The target is a tail protein from a viral metagenome, and the binder was an antibody Fv made of heavy (HC) and light (LC) variable domains. The site lay along a strand of aromatic, aliphatic and acidic residues and extended onto nearby loops.

Target sequence: MPIYASPLRSDVAYMIDDQPIVFHRYILITGDGVDTGNSWQWNASYKGRIDPLGQNVWFSQKNVLGETAKRVYTVLLPYTAVGLDTGDKMELYTIGGVSRGTFTVLYVDEYYDSSGSAWKVEANVERWQG

Starting design: VH: QVQLVQSGAEVKKPGSSVKVSCKASGGSFNNYQIIWVRQAPGQGLEWMGRIIPILNIVNYAQKFQGRVTITADKSTTTAYMELSSLRSEDTAVYYCARSTLSRRKPGFADWGQGTLVTVSS VL: DIQMTQSPSTLSASVGDRVTITCRASQSISNYLAWYQQKPGKAPKLLIYKASNLQSGVPSRFSGSGSGTEFTLTISSLQPDDFATYYCQQSYQRLSTFGQGTKLEIK

Here is the predicted structure of the unmutated complex.
Amino acid sequence: MPIYASPLRSDVAYMIDDQPIVFHRYILITGDGVDTGNSWQWNASYKGRIDPLGQNVWFSQKNVLGETAKRVYTVLLPYTAVGLDTGDKMELYTIGGVSRGTFTVLYVDEYYDSSGSAWKVEANVERWQG
Amino acid sequence: QVQLVQSGAEVKKPGSSVKVSCKASGGSFNNYQIIWVRQAPGQGLEWMGRIIPILNIVNYAQKFQGRVTITADKSTTTAYMELSSLRSEDTAVYYCARSTLSRRKPGFADWGQGTLVTVSS
Amino acid sequence: DIQMTQSPSTLSASVGDRVTITCRASQSISNYLAWYQQKPGKAPKLLIYKASNLQSGVPSRFSGSGSGTEFTLTISSLQPDDFATYYCQQSYQRLSTFGQGTKLEIK
Repeated sequence: MPIYASPLRSDVAYMIDDQPIVFHRYILITGDGVDTGNSWQWNASYKGRIDPLGQNVWFSQKNVLGETAKRVYTVLLPYTAVGLDTGDKMELYTIGGVSRGTFTVLYVDEYYDSSGSAWKVEANVERWQG
Repeated sequence: QVQLVQSGAEVKKPGSSVKVSCKASGGSFNNYQIIWVRQAPGQGLEWMGRIIPILNIVNYAQKFQGRVTITADKSTTTAYMELSSLRSEDTAVYYCARSTLSRRKPGFADWGQGTLVTVSS
Repeated sequence: DIQMTQSPSTLSASVGDRVTITCRASQSISNYLAWYQQKPGKAPKLLIYKASNLQSGVPSRFSGSGSGTEFTLTISSLQPDDFATYYCQQSYQRLSTFGQGTKLEIK
């Protein structure tokens, strides 16, 4: 078990190791990220955690324009995930290599202690239907 | 070009509430946050709170917690800020602003025209 | 909350001068700092994002620098249009804050 300089980083590592998932991050290098013709490049991989039931935020509102409900998941990542950003893709696998699908990053919170050291990254993601 | 168009000026009595609207015209609500900022006469800018409509995430500055409510209606691309228990110190111009959710380009690039709220006894 | 302190509060300068405005954060905010210009009766205008990145449409005489707790906005050759109030703003955490402002006046 790695020894971290910050107790907060150790707490995050403990929570991740309870239900670990492998995240492979891809960043857009060509295209607009919306349509076909995009080119994605692997950037980094992390051991992290995803809420298996998803975040409790549901957009199930009916509207005249036919918008559909979307399920949003909360992801917990180590401080080394600083730099993750909206629009990135992540491929998720169990430790045993079973695919859990591909997700689009919607929002990222970076957490810093009072000395300015990063200790946690949280993200909101949705399943990508690509 | 997105335009953020706010509701008109209001005059309010102490103890009442005000609800200011902010409509995004020519742009999308999706993948953005809407921020509320106020400015009392002769004073600086004061961040009040924000909403991320697609995530239904709302955060308030501690000073306004309990008095401010920020909401959004995606079908009309309109955000709202309601401030209750008004006092004379709440006399200010209230702005809405828009920012992307991406950390690569933070900052409030799009602003509404401002709404003057006057609280007089 | 993270406090943002600007200096000076008021600055008198002439057209053509090089001017510098500083902003100090009460804790490290990495490079998550923006600069705004505001003229009377108008909404603020974004000048610089992420400490040193010039917003589209902003003249190149504006520049920003710094990281951590100290940040600087520089106008290399002051123009008549630059007399305004300037604000720094941290976007480090989900709860943002502004500095108190620096009023740039004609000498």

All structures and binding changes here were computed, and none was measured at the bench. Numbering is sequential along each chain, and residues without an HC or LC label belong to the target.

## Variant 1: LC Ser28→Asp

LC Ser28, in CDR-L1, had no steady contact with the target. The aspartate variant was a poorer predicted binder and was dropped. Aspartate found no partner either, while the pose shifted and HC Leu101 gained packing against Thr86. These contacts do not explain the loss.

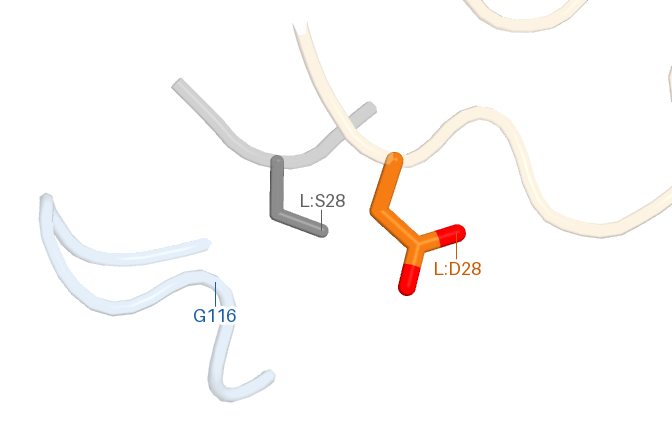
LC Ser28→Asp near Gly116, with the old side chain in gray, the new one in orange and the target in blue. In every panel, a dashed line is a polar contact in that particular model; only those that persist from model to model count as bonds in the text.

## Variant 2: HC Pro53→Glu

HC Pro53, in CDR-H2, made no lasting target contact. Replacing it with glutamate was predicted to be neutral, so proline stayed. The glutamate only grazed Trp58, probably too lightly to matter.

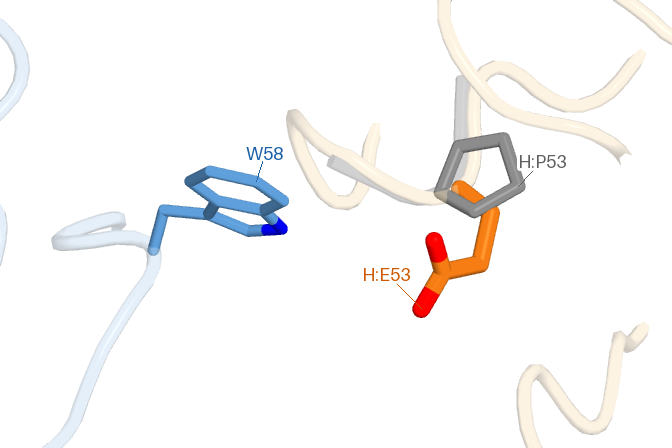
HC Pro53→Glu beside Trp58.

## Variant 3: HC Pro53→Arg

The same uninvolved proline became arginine. Predicted affinity hardly moved, and the starting design stood. Arginine had no steady partner, although LC Arg94 gained packing against Asp109. With either charge tolerated, this position seemed to lie outside the working interface.

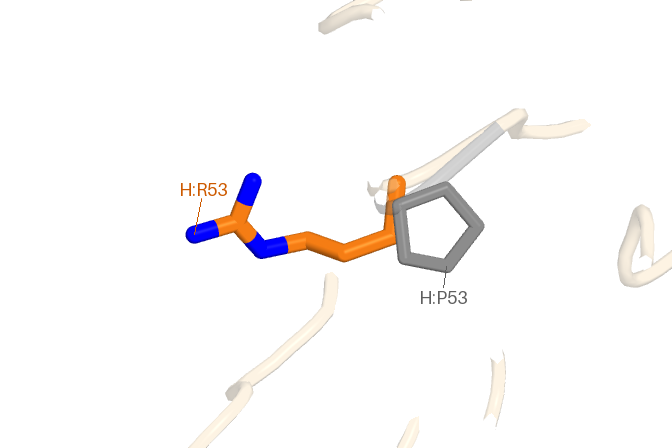
HC Pro53→Arg, with no target residue close enough to be drawn.

## Variant 4: LC Ser30→Val

LC Ser30, in CDR-L1, did not engage the target. With valine there, the design was predicted to bind better and became the best so far. The pose shifted, and valine packed against Tyr112. Its branched, nonpolar side chain probably covered ring surface that the small, polar serine had left unused.

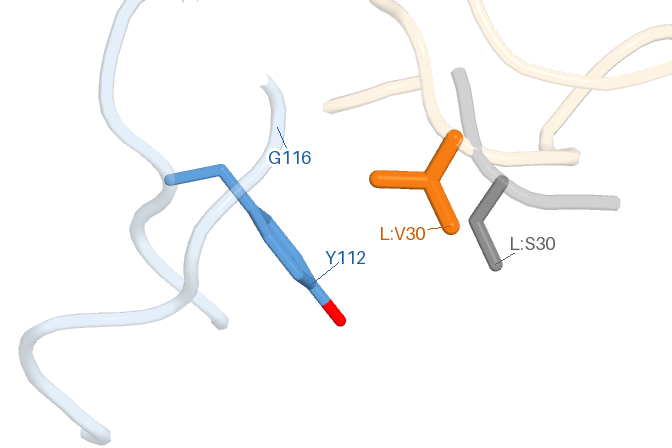
LC Ser30→Val with Tyr112 and Gly116.

## Variant 5: HC Ile52→Asp

HC Ile52, in CDR-H2, packed against Tyr107. Aspartate was predicted to be strongly deleterious and was discarded. The complex could no longer be modelled with confidence, so no new contacts could be read. A plausible cause was the exchange of nonpolar packing for a charge that is costly to bury.

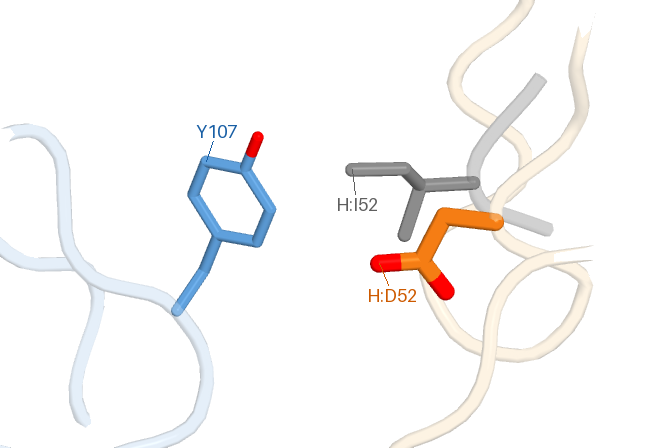
HC Ile52→Asp beside Tyr107.

## Variant 6: HC Arg50→Pro, HC Leu55→Arg and LC Ser28→Gly

In CDR-H2, HC Arg50 hydrogen-bonded to Tyr107, and HC Leu55 packed against Val72, Tyr107 and Asn124. LC Ser28 by now brushed Ser114, Ser115 and Gly116. With all three substituted, predicted affinity was much lower, and none was kept.

The proline and glycine had no steady contacts. HC Arg55 still packed on Tyr107 and formed a salt bridge with Asp109, but lost Val72 and Asn124. In the shifted pose, HC Asn30 and HC Ile54 gained packing around Leu106, while CDR-H3 lost its backbone hydrogen bond to Thr86 and its packing on Val108 and Glu110. The new salt bridge apparently could not offset the disruption, though no single substitution could be blamed.

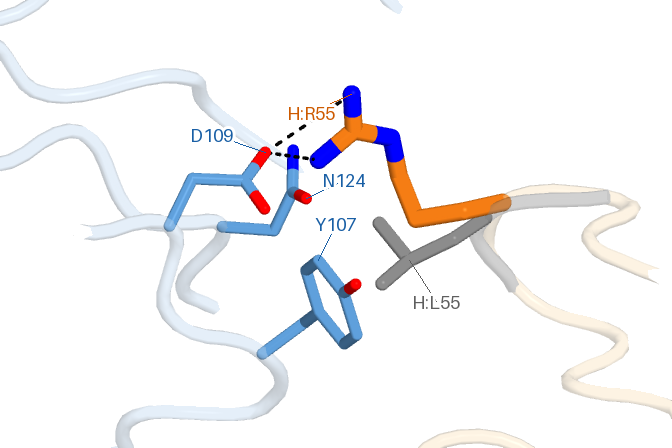
HC Leu55→Arg with Tyr107, Asp109 and Asn124, the old binder overlaid on the new pose.

## Variant 7: LC Ser28→Leu

LC Ser28 lay lightly against the Ser114–Gly116 loop. Leucine made no clear difference to predicted binding and was not retained. It did pack on Ser115 and Gly116, but such small residues probably offered little nonpolar surface to bury.

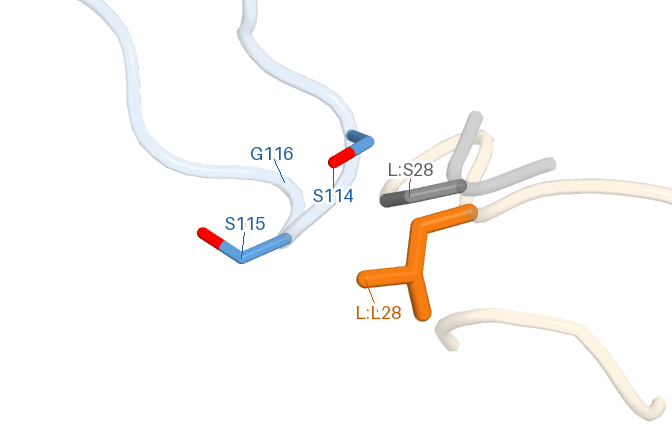
LC Ser28→Leu against Ser114, Ser115 and Gly116.

## Variant 8: LC Tyr92→Leu

LC Tyr92, in CDR-L3, packed against Tyr112. The leucine variant was a better predicted binder and took over as the best design so far. Leucine kept that contact as the pose shifted. LC Gln27 now packed on Ser114, while LC Ser28 packed on Ser115 and formed a backbone-to-backbone hydrogen bond with Ser114. The smaller side chain may have let CDR-L1 settle against this loop.

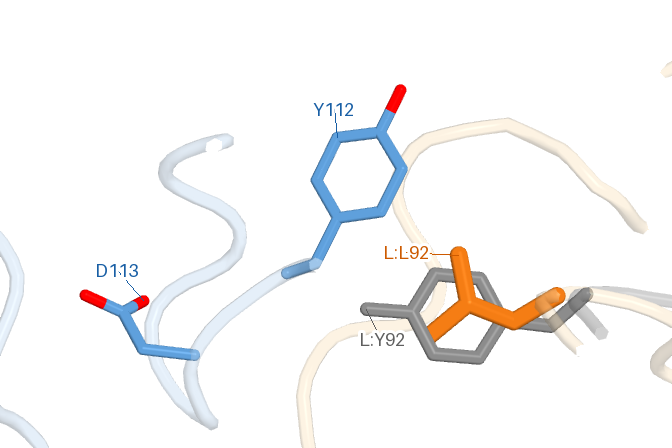
LC Tyr92→Leu with Tyr112 and Asp113.

## Variant 9: HC Leu101→Thr

HC Leu101, in CDR-H3, packed on Tyr107 and hydrogen-bonded to Thr86 through its backbone. Threonine was predicted to be neutral, so leucine remained. The threonine also packed on Tyr107 and hydrogen-bonded to Thr86, and HC Ile57 gained contact with Tyr107. Preserving both partners probably made the exchange an even one.

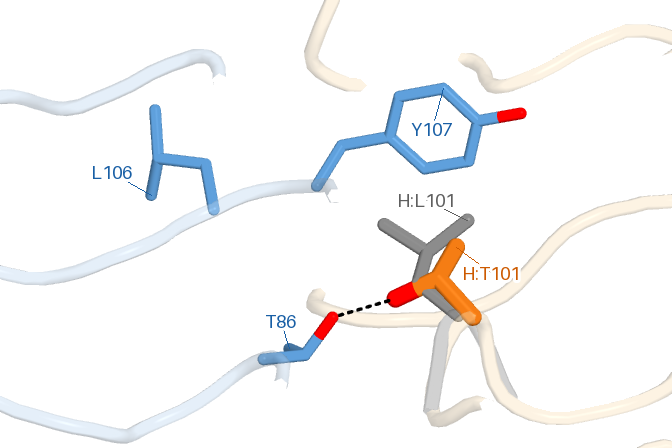
HC Leu101→Thr among Thr86, Leu106 and Tyr107.

## Variant 10: HC Ser102→Met, HC Arg104→Ser and LC Leu92→Ile

In CDR-H3, HC Ser102 hydrogen-bonded to Asp85. HC Arg104 packed against and formed a salt bridge with the same aspartate, but also sat near the positive Arg25. LC Leu92 packed on Tyr112. Together the substitutions were predicted to be beneficial, and all were carried forward.

HC Met102 packed on Asp85, HC Ser104 hydrogen-bonded to it through both backbone and side chain, and LC Ile92 kept the Tyr112 contact. Relieving repulsion from Arg25 while still holding Asp85 may have helped, but the individual contributions were not separated.

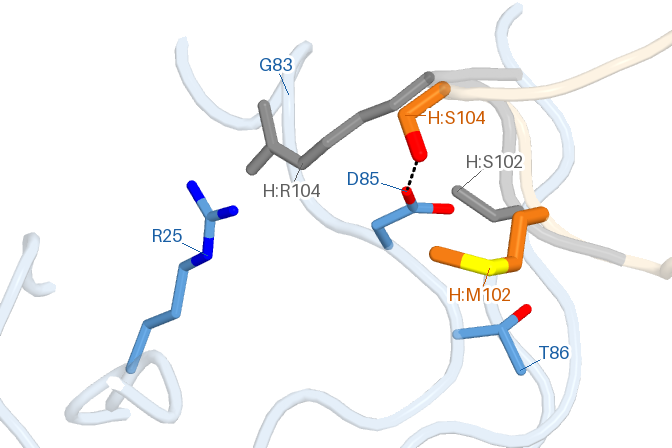
HC Arg104→Ser and HC Ser102→Met with Arg25, Gly83, Asp85 and Thr86.

## Variant 11: HC Leu101→Met

HC Leu101 now packed on both Thr86 and Tyr107 and retained its backbone bond to Thr86. Methionine left predicted affinity about the same and was not adopted. It lost the Thr86 packing but kept that bond and the Tyr107 contact, as might suit a flexible side chain of similar size.

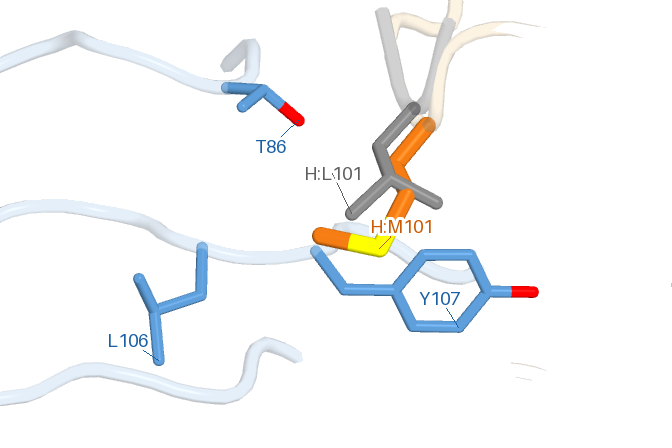
HC Leu101→Met among Thr86, Leu106 and Tyr107.

## Variant 12: HC Leu101→Trp

The same leucine, lying against Thr86 and Tyr107, became tryptophan. This variant was predicted to bind far worse and was set aside. No reliable pose emerged. Since threonine and methionine had been tolerated, the large, rigid indole probably exceeded the available room.

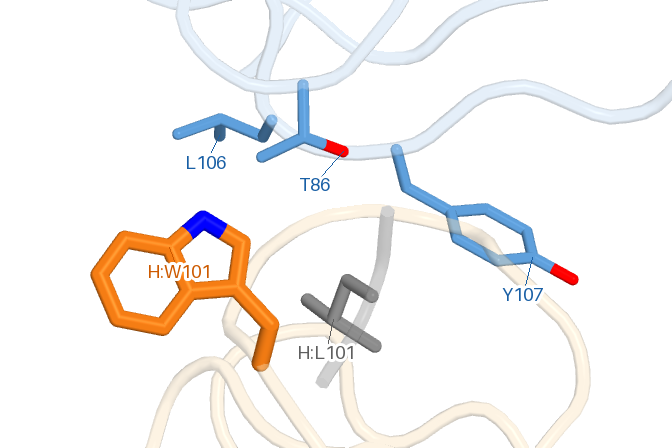
HC Leu101→Trp overlaid on the earlier design's pose, with Thr86, Leu106 and Tyr107.

## Variant 13: LC Gln93→Tyr

LC Gln93, in CDR-L3, skimmed Glu110, Tyr111 and Tyr112. The tyrosine substitution was predicted to be neutral, and glutamine stayed. Tyrosine packed on Asp109 and Tyr111 and hydrogen-bonded to Tyr111. Why these added contacts brought no gain was unclear.

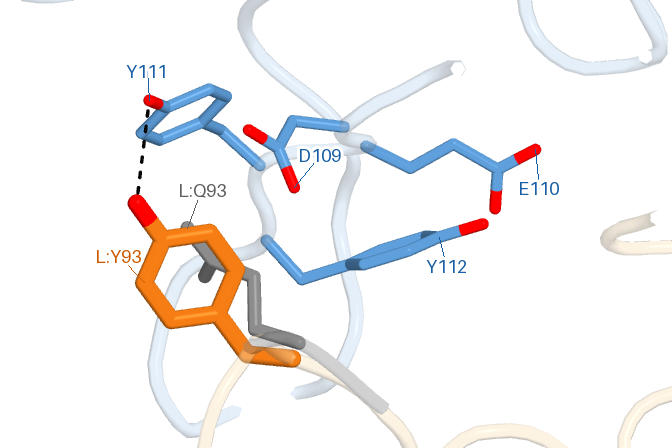
LC Gln93→Tyr alongside Asp109, Glu110, Tyr111 and Tyr112.

## Variant 14: HC Asn30→Gln

HC Asn30, in CDR-H1, had no consistent target partner. Lengthening it to glutamine left predicted binding essentially unchanged, and it was not kept. Glutamine only just reached Gln61, while HC Ile54 gained packing on Phe59 and HC Lys74 on Ser60. These peripheral contacts seemed to count for little.

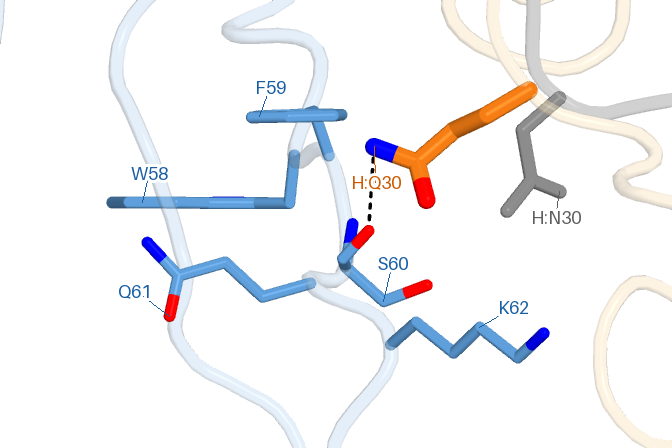
HC Asn30→Gln near the target stretch from Trp58 to Lys62.

## Variant 15: HC Asn30→Pro

The same noncontacting asparagine became proline. The variant was neither a better nor a poorer predicted binder, so asparagine remained. Proline merely brushed Phe59. Tolerance of both glutamine and proline suggested that the interface asked little of this position.

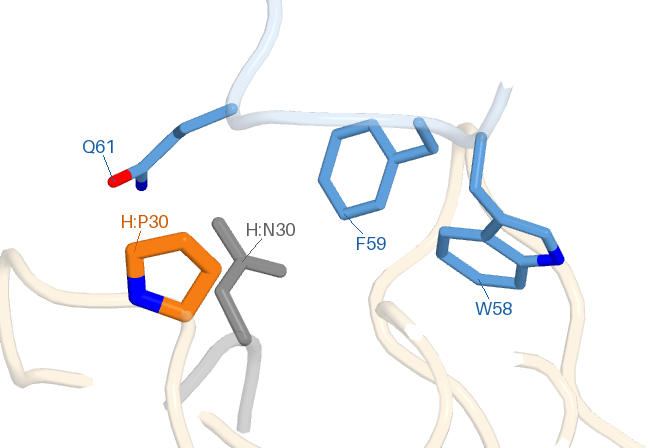
HC Asn30→Pro near Trp58, Phe59 and Gln61.

## Variant 16: HC Ile54→Tyr, HC Arg103→Asp and HC Ser104→His

HC Ile54, in CDR-H2, packed on Trp58. HC Arg103 packed on Val108 and Glu110, formed a salt bridge with Glu110 and made a backbone hydrogen bond to Asp85, which HC Ser104 also held. The combination was predicted to be deleterious and was rejected.

HC Tyr54 packed on Lys70 and Leu106 and hydrogen-bonded to Lys70 and Glu126. HC Asp103 kept the backbone bond but lost the salt bridge and put a negative charge beside Asp85. HC His104 packed on Gly83 and Asp85 without serine's hydrogen bonds. As the pose shifted, HC Met102 moved from Asp85 to Thr86, and HC Leu55 and LC Tyr32 gained contacts. Charge reversal among acidic residues was a likely contributor, though it was never tested alone.

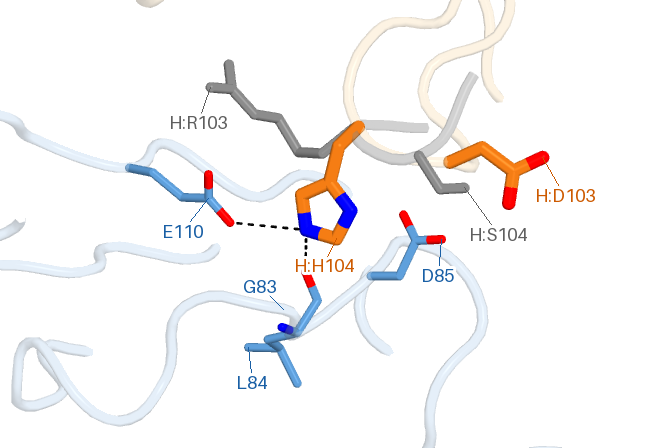
HC Arg103→Asp and HC Ser104→His with Gly83, Leu84, Asp85 and Glu110, the old binder overlaid on the new pose.

## The final design

Variant 10 was the best overall, with a confidently modelled interface and much higher predicted affinity than the start. It carried LC Ser30→Val, LC Tyr92→Ile (by way of leucine), HC Ser102→Met and HC Arg104→Ser.

Final design: VH: QVQLVQSGAEVKKPGSSVKVSCKASGGSFNNYQIIWVRQAPGQGLEWMGRIIPILNIVNYAQKFQGRVTITADKSTTTAYMELSSLRSEDTAVYYCARSTLMRSKPGFADWGQGTLVTVSS VL: DIQMTQSPSTLSASVGDRVTITCRASQSIVNYLAWYQQKPGKAPKLLIYKASNLQSGVPSRFSGSGSGTEFTLTISSLQPDDFATYYCQQSIQRLSTFGQGTKLEIK

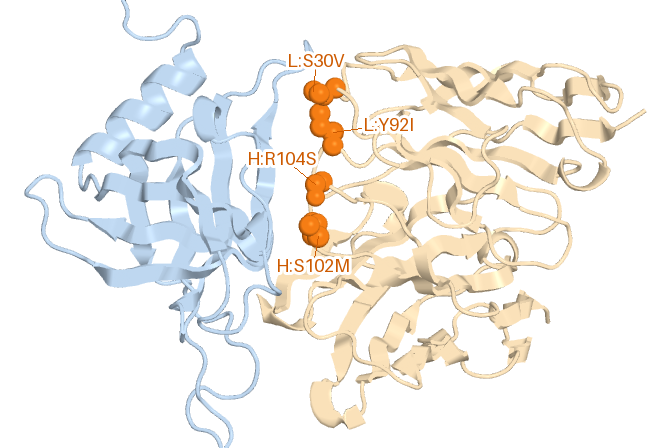
The final complex, with the target in pale blue, the binder in pale orange and the side chains that differ from the start as orange spheres.

## What this target wants

The predictions favor nonpolar packing around the target's Tyr107 and Tyr112. Tyr107 was held by HC Ile52, HC Leu55 and HC Leu101, with a hydrogen bond from HC Arg50. Tyr112 suited compact aliphatic side chains at LC positions 30 and 92, alongside LC Tyr32, with the CDR-L1 backbone bonding to Ser114.

At the acidic patch, the favored design paired HC Arg103 with Glu110 and met Asp85 with backbone hydrogen bonds, HC Met102 and a small, neutral HC Ser104. These preferences are less certain because they came from combined substitutions.

The predictions argue against aspartate at HC position 52 or LC position 28 and tryptophan-sized bulk at HC position 101. More tentatively, they disfavor like charges beside Asp85 or Arg25. Substitutions at HC positions 30 and 53, and extra contacts from LC position 93, offered no predicted gain.